# Designing a minibinder against a putative DNA-binding protein from Clostridium

Target, a putative DNA-binding protein from Clostridium: MGKRLKKARLKLGLSENQLSIKCNLSRGAIAGYESDSIHPSKRALIKLTKFIDKDYLCFDEYSRFLLSDYSKRIKEWRISNALTLSAASKVLGVSSSAIGSWEKGVYSVDKENYKKIKGIIKNL

Starting binder: SPSSNEREIAAIERLAEELASPRAVARIRRLLAEAAGGPESSALKDLADHLRRLQTRKRRREAGEPAPPLPSPANIARIIIILLERILEENQ

Co-folded model of the target and the binder:
């Protein structure tokens, strides 16, 4: 992702600081995304893709997942299987508070937890 | 208690025979036999309770009552196997 973000930013004629102002993100965040030291959240990807082509930037399955309505998809999976948060926690191998926060849209699913759930929840 | 585990294991086996895909039942039985040799686990009760909720949903639909549709028998089997494998991992 980071190389594509940098290339797209330079094609727009923007510094890291100028892109950060346009997207309402910190300059440190832009630098971190471009170096692949941190991954953008769902909110950050929505902000970036207002100026950068979504299919170019979000080419990987994890970035596409973050832009999806994963909160609804996780909840629909859990309810359709008649699972409590506690039972779903054991199925997915993640905390029940994490599942609850993802269903409410409070926090993004990080990459490590995405790897755990994508193999179990089909159509992610 | 051994009687508690035995009760929940018997329930899981019976409910899996009713709800899960037939081709998965032999694998589920093998996993249950391994879990029976382990310490008492609240996870076995949780799995049995999960299957009891699915059975209740099935019975309500058969009675013509409003209830969500069941997951496919293959998906039910997959959830059972995942949970049993988690239990066996914790026993090690």
């Amino acid at each position: 992702m980071g190389k594509r973000l940098k290339k797209a930013r330079l094609k727009l004629g923007l510094s890291e600081n100028q892109l950060s102002i346009k997207c309402n993100l910190s300059r440190g965040a832009i630098a971190g995304y471009e170096s692949d030291s941190i991954h953008p959240s769902k909110r950050a990807l929505i902000k970036l893709t207002k100026f950068i082509d979504k299919d170019y930037l979000c080419f990987d399955e994890y970035s596409r997942f973050l832009l999806s309505d994963y909160s609804k998809r996780i909840k629909e999976w859990r309810i359709s299987n008649a699972l409590t948060l506690s039972a779903a926690s054991k199925v997915l191998g993640v905390s029940s508070s994490a599942i609850g926060s993802w269903e409410k849209g409070v926090y993004s699913v990080d990459k490590e937890n995405y790897k755990k759930i994508k193999g179990i929840i089909k159509n992610l | 208690s051994p009687s508690s585990n035995e009760r929940e294991i018997a329930a899981i086996e019976r409910l899996a025979e009713e709800l899960a895909s037939p081709r998965a039942v032999a694998r589920i039985r093998r996993l249950l036999a391994e879990a029976a040799g382990g310490p008492e686990s609240s996870a076995l009760k949780d799995l049995a309770d999960h299957l009891r909720r699915l059975q209740t949903r099935k019975r309500r639909r058969e009675a013509g009552e409003p209830a969500p549709p069941l997951p496919s028998p293959a998906n039910i089997a997959r959830i059972i196997i995942i949970l049993l494998e988690r239990i066996l991992e914790e026993n090690q």

All structures and effects described here were computed, not measured by experiment.

## Helix 3 and the target's Ala82 loop

Round 1 made H50F+R57A+P69A in the starting design. On the binder's helix 3, His50 had hydrogen-bonded to the backbone of target Asn81 and packed on target Leu83, while Arg57 had bonded to the backbone of target Ile79 and Ser80 and rested on Ala82. Loop residue Pro69 had grazed target Ser80. In a word, the prediction was "better", and the variant became the baseline.

Phe50 packed on target Ala82 and Leu83, and neither alanine made steady contact. Binder Pro71 also reached target Ala82, while binder Leu54 lost its packing there and Asn75 lost its hydrogen bond to target Asn81. Covering a nonpolar patch with a phenyl ring may have outweighed the lost bonds, though no replacement was tested alone.

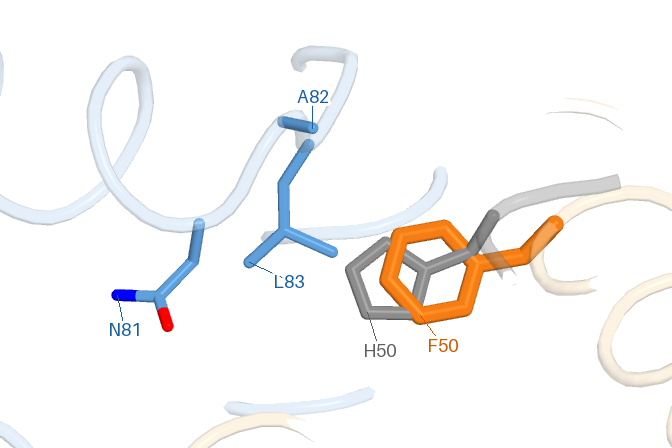
H50F beside target Asn81, Ala82 and Leu83, with the old side chain gray, the new one orange and target residues blue. These views use one predicted model apiece and draw its polar contacts as dashes; the text counts only contacts that most of the models share.

## Helix 4 and the target's Lys90 and Val91

Round 2 tried P71E+L83D+R86L. Binder Pro71 had packed on target Asn81 and Ala82. On helix 4, binder Leu83 had lain against target Lys90 and Val91, and Arg86 had hydrogen-bonded to their backbone. The variant was predicted to lose much of its affinity and was dropped.

No reliable pose emerged. Aspartate might seem a good partner for lysine, but leucine had covered a hydrocarbon surface, where burying a charge was probably costly. Leu86 also had no side-chain donor for the backbone bonds.

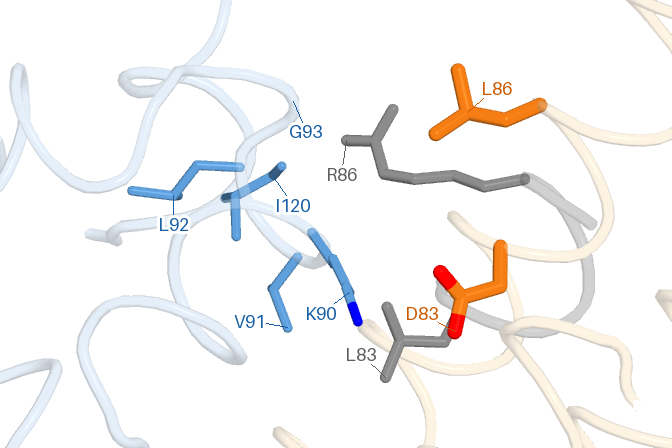
R86L and L83D near target Lys90 and Val91, overlaid on the baseline pose.

Round 3 introduced P71R+R78K+I79A. Binder Pro71 and Ile79 had both touched target Asn81. Binder Arg78 had bonded to the backbone of target Gly119 and Ile120 and packed on Ile120 and Lys122, close to the latter's positive charge. With these replacements, predicted binding went down sharply, and the baseline stayed.

The complex could not be modelled with confidence. Lysine kept the like charge with fewer hydrogen-bond donors, and alanine removed nonpolar bulk. Either change, or the loss of proline, could have been responsible.

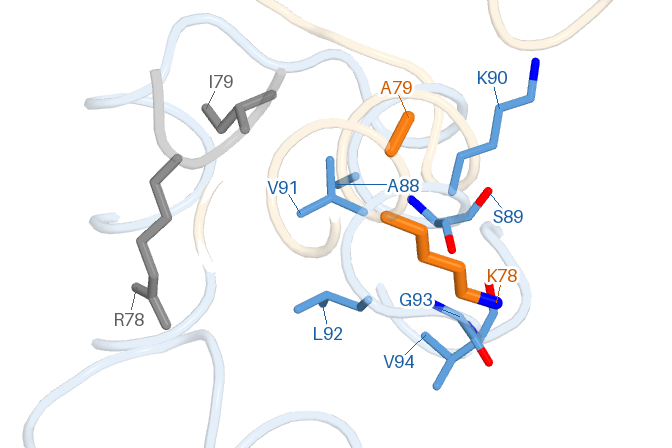
R78K and I79A with target residues Ala88 to Val94, overlaid on the baseline pose.

Round 4 tested I82L+L83Y+R86K. Binder Ile82 had packed on target Val91 and Ile120, next to the Leu83 and Arg86 contacts with target Lys90 and Val91. The thing to know about this set was that it greatly weakened the predicted interaction, so it was discarded.

The binder had no dependable placement. Two replacements looked conservative, but leucine branches differently from isoleucine, and lysine lacks arginine's broad hydrogen-bonding group. Together with a bulky tyrosine, they may have spoiled a close fit.

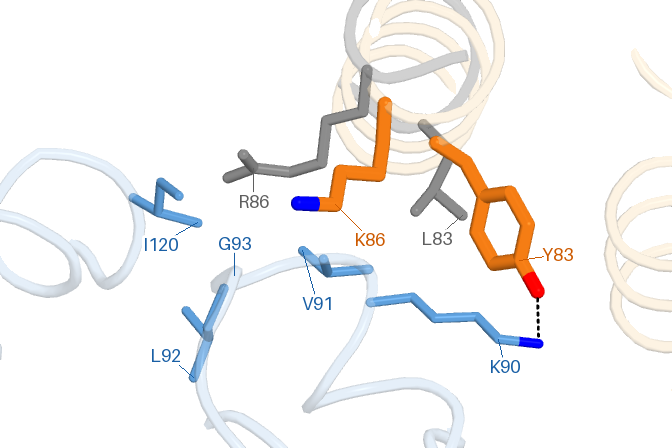
R86K and L83Y near target Lys90 and Val91.

Round 5 made L70K+I82F+R86A. Binder Leu70 had only brushed target Ser80, whereas Ile82 had met target Val91 and Ile120, and Arg86 had bonded to the target backbone. In the model, the set appeared to leave the binder far worse at binding, and it was not kept.

The pose was uncertain. Alanine could not replace arginine's hydrogen bonds, and phenylalanine may have been too large for the space beside target Val91.

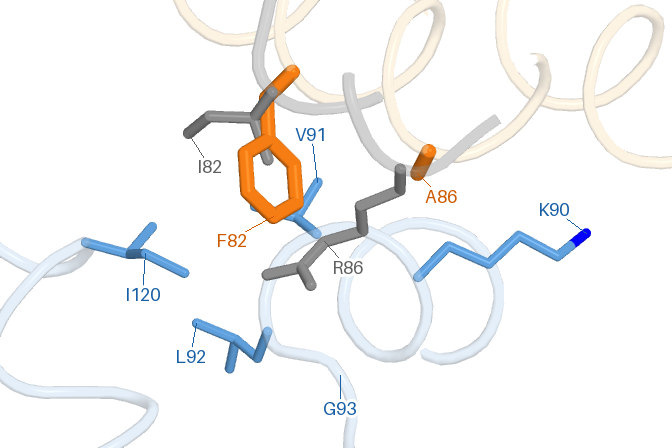
I82F and R86A near target Lys90, Val91 and Ile120.

## The binder's loop and the target's Asn81

Round 6 combined D46Y+L70S+P71Y. Asp46, on binder helix 3, had formed a salt bridge with target Lys90. In the loop, Leu70 had skimmed target Ser80, and Pro71 had rested on target Asn81 and Ala82. Summed up briefly, the prediction was "much worse", and the baseline held.

No convincing complex formed. Tyr46 gave up the charge pairing, and replacing proline probably loosened the loop, so there were plausible causes at separate sites.

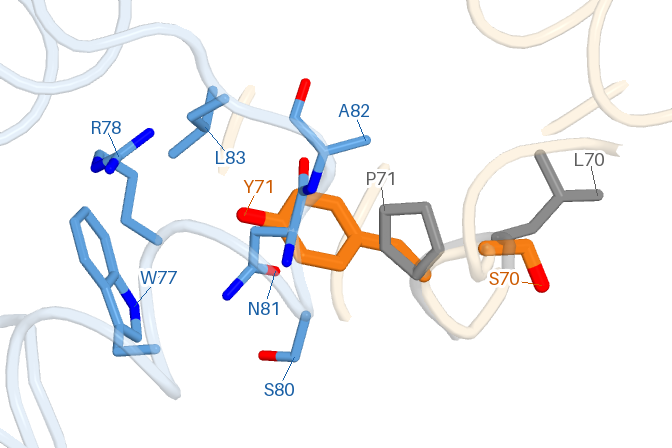
P71Y and L70S near target Ser80, Asn81 and Ala82, overlaid on the baseline pose.

Round 7 tried P71F+N75Q+I82F. Binder Pro71 had sat against target Asn81 and Ala82, Asn75 had lightly touched that same asparagine, and Ile82 had packed on target Val91 and Ile120. The variant suffered a large loss of predicted affinity and was set aside.

Its contacts could not be read reliably. Every replacement added bulk, which may have crowded surfaces that already fitted.

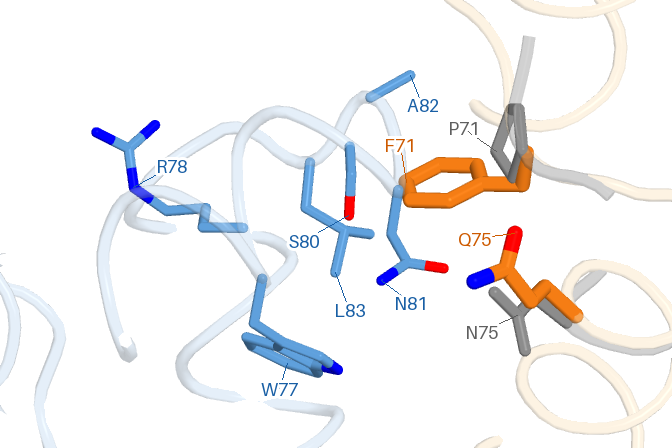
P71F and N75Q near target Asn81 and Ala82, overlaid on the baseline pose.

## The nonpolar surface around the target's Leu83 and Val91

Round 8 introduced F50R+P71G+L83K. Binder Phe50 had covered target Ala82 and Leu83, Pro71 had met target Asn81 and Ala82, and the binder's own Leu83 had packed on target Lys90 and Val91. When these were made, computed binding fell steeply, leaving the baseline in place.

The model found no trustworthy arrangement. Positive charges now replaced nonpolar side chains, one beside target Lys90, and glycine likely made the loop more flexible.

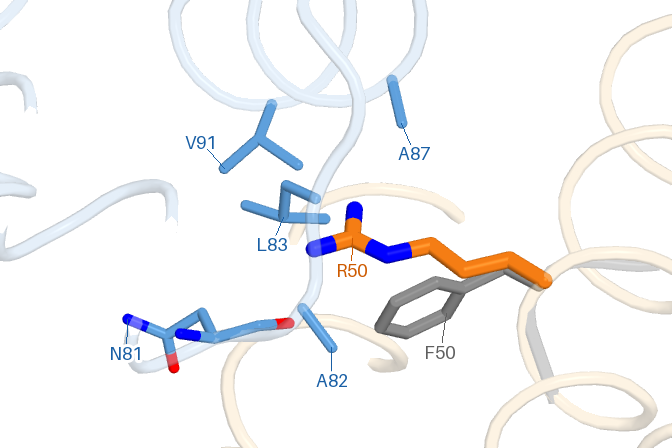
F50R near target Asn81, Ala82 and Leu83, overlaid on the baseline pose.

Round 9 tested F50I+I82M+L83P. Binder Phe50 had lain on target Ala82 and Leu83, while binder Ile82 and Leu83 had shared target Val91 and reached Ile120 and Lys90, respectively. The main point was a much weaker predicted interaction, and the set was rejected.

No pose was well defined, although all the new residues were nonpolar. Proline lacks the backbone hydrogen that a helix needs and may have distorted helix 4, masking the effects of the other replacements.

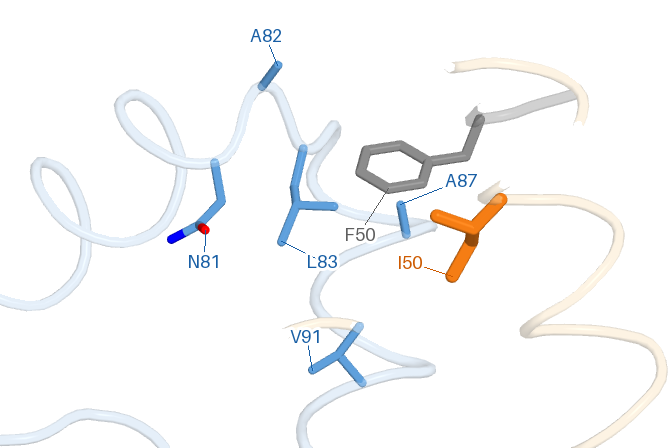
F50I near target Ala82, Leu83 and Ala87.

## The rim of the interface and the target's Lys90 and Ile120

Round 10 made E6R+R53K+L70P. Binder Glu6, on helix 1, and Arg53, on helix 3, had no steady target contact in the baseline, and Leu70 had just grazed target Ser80. In the model, the binder appeared better at binding, and this became the baseline.

None of the new residues touched the target consistently, so contacts did not explain the gain. A second proline beside Pro71 may have stiffened the loop.

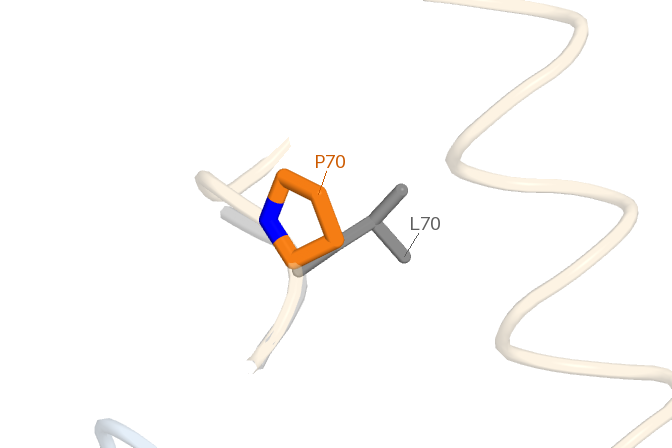
L70P in the binder, with no target residue close enough to be drawn.

Round 11 tried F50R+P71V+R86K. Binder Phe50 had packed on target Leu83, Pro71 on target Asn81 and Ala82, and Arg86 had bonded to the backbone of target Lys90 and Val91. The short verdict was "far worse" for predicted binding, so nothing carried forward.

The binder's position was again unresolved. F50R and R86K had each appeared in an earlier unfavorable set, which cast suspicion on both without isolating either.

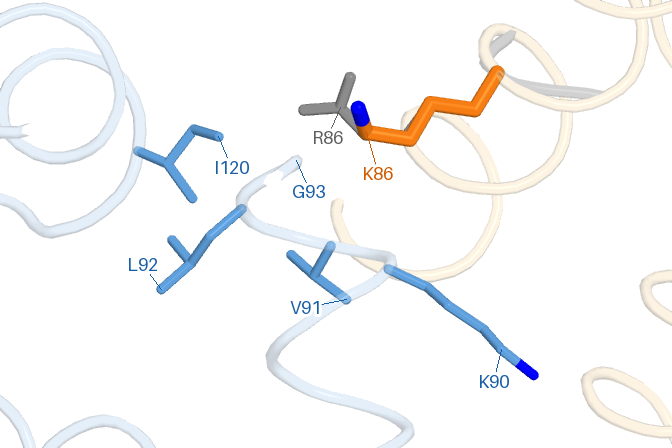
R86K near target Lys90 and Val91, overlaid on the baseline pose.

Round 12 introduced A20D+A48K+R78F. Neither binder alanine had steadily touched the target. Binder Arg78 had bonded to the backbone of target Ile120 and lain against the like-charged Lys122. The variant gained predicted affinity and took over as the baseline.

Phe78 packed on target Ile120, while Asp20 and Lys48 made no lasting contact. The pose shifted: binder Ser42 now hydrogen-bonded to target Lys90, Ala43 packed on that lysine, and Asp46 bonded to target Ser86. In exchange, binder Pro71, Ile82 and Leu83 lost their packing on target Ala82, Ile120 and Val91, respectively. Trading charge repulsion for nonpolar contact was a plausible benefit, though R78F was never tested alone.

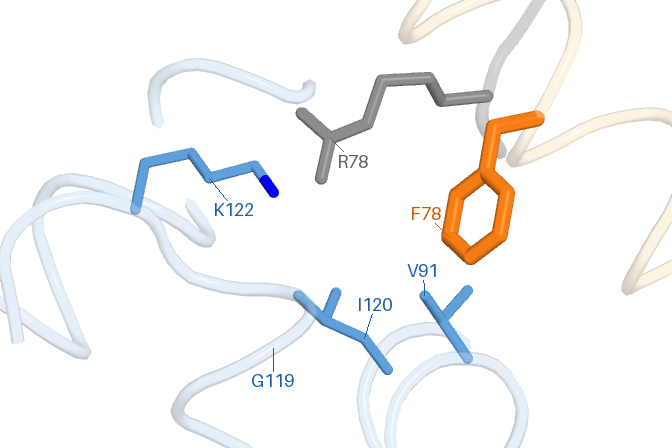
R78F near target Val91, Gly119, Ile120 and Lys122.

Round 13 tested R27E+E34K+A69P. Arg27 and Glu34, on binder helix 2, had no regular contact with the target, and Ala69 had brushed target Ser80. With these replacements, predicted binding stayed about level, and the baseline was retained.

None of the new residues engaged the target steadily. The opposing charge swaps probably lay too far from the interface to matter.

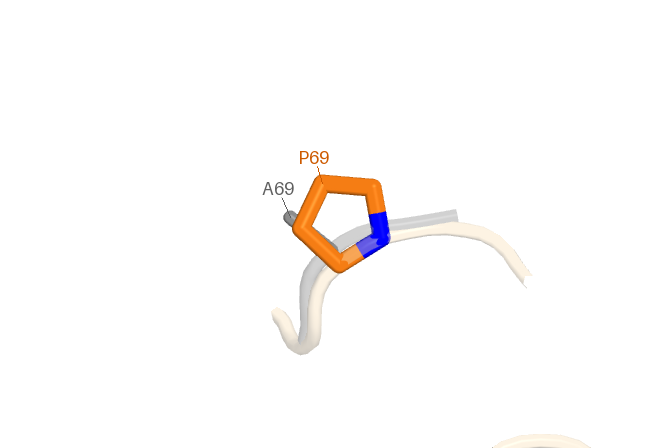
A69P in the binder, with no target residue near enough to show.

## The contacts around the target's Asn81 and Lys90

Round 14 made F50W+L83Q+R86M. Binder Phe50 had packed on target Ala82 and Leu83. Binder Leu83 and Arg86 had both pressed on target Lys90, with the arginine also bonding to its backbone. The thing to note was that the set greatly weakened the computed interaction, and it was dropped.

Trp50 bonded to the backbone of target Asn81 and packed on Ala82, but no longer on target Leu83. Gln83 merely grazed target Ala87, and Met86 touched Lys90 without a hydrogen bond. The new bond apparently could not offset these losses.

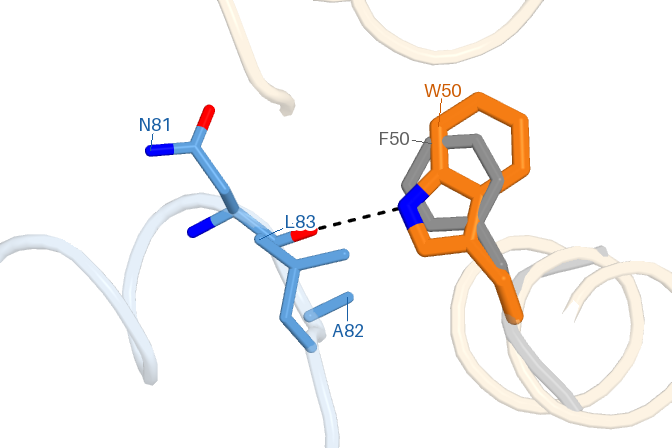
F50W beside target Asn81, Ala82 and Leu83.

Round 15 tried A43G+A69N+N75F. Binder Ala43 had packed on target Lys90, Ala69 had skimmed target Ser80, and Asn75 had hydrogen-bonded to target Asn81. The model left this binder worse at binding, so the baseline stood.

Phe75 packed on target Trp77, Asn81 and Ile120, and binder Leu54 and Pro68 gained contact with target Ala82 and Ser80, respectively. However, Gly43 hardly reached target Lys90, Asn69 still only brushed Ser80, and binder Arg86 lost its backbone bond. The added packing seemingly did not repay the hydrogen bonds lost at positions 75 and 86, and glycine may have destabilized helix 3.

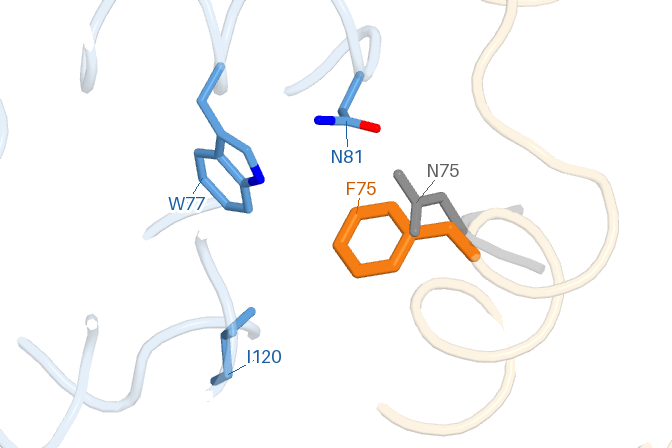
N75F beside target Trp77, Asn81 and Ile120.

Round 16 introduced A43D+P71S+I82E. Binder Ala43, Pro71 and Ile82 had packed on target Lys90, Asn81 and Val91, respectively. Put briefly, the prediction was "much worse", and the variant was not adopted.

No credible pose remained. Even if Asp43 could have paired with target Lys90, placing glutamate against the nonpolar Val91 was probably costly.

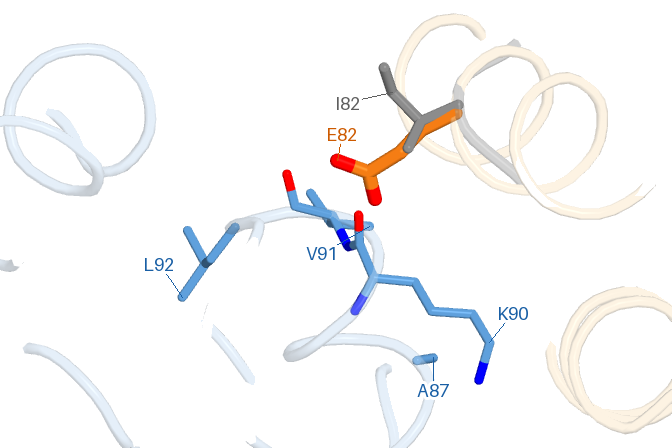
I82E near target Ala87, Lys90 and Val91, overlaid on the baseline pose.

## What this target wants from a binder

The best design came from round 12 and carried the replacements of rounds 1, 10 and 12. It was predicted to bind far better than the start, with a confidently modelled interface.

Final binder: SPSSNRREIAAIERLAEELDSPRAVARIRRLLAEAAGGPESSALKDLKDFLRKLQTAKRRREAGEPAPAPPSPANIAFIIIILLERILEENQ

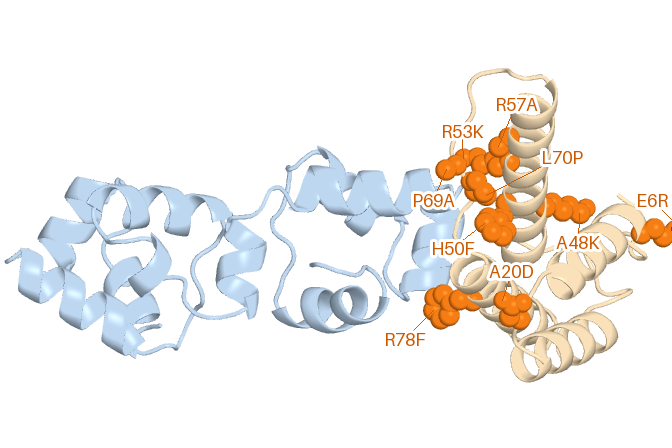
The final complex, with the target pale blue, the binder pale orange and side chains that differ from the start as orange spheres.

The predictions favored nonpolar cover for the target's nonpolar surface. Binder Phe50 lay on target Ala82 and Leu83, with Lys53 also against Ala82. Binder Phe78 met target Ile120, Ile82 met Val91, and Ile79 spanned target Asn81, Leu83 and Val91.

Around target Lys90, they favored a mixture: an acid at binder position 46 for the salt bridge and a bond to target Ser86, hydrogen bonding from Ser42 and Arg86, and packing from Ala43 and Leu83. At target Asn81, they favored the compact binder Pro71 and the hydrogen-bonding Asn75.

Every set that replaced binder Pro71, Ile82, Leu83 or Arg86 was predicted to be far worse, although no single replacement was isolated. The predictions thus argued for keeping those residues, and against charges on the nonpolar patches, a positive side chain beside target Lys122, proline within helix 4, and extra bulk gained at the cost of established hydrogen bonds.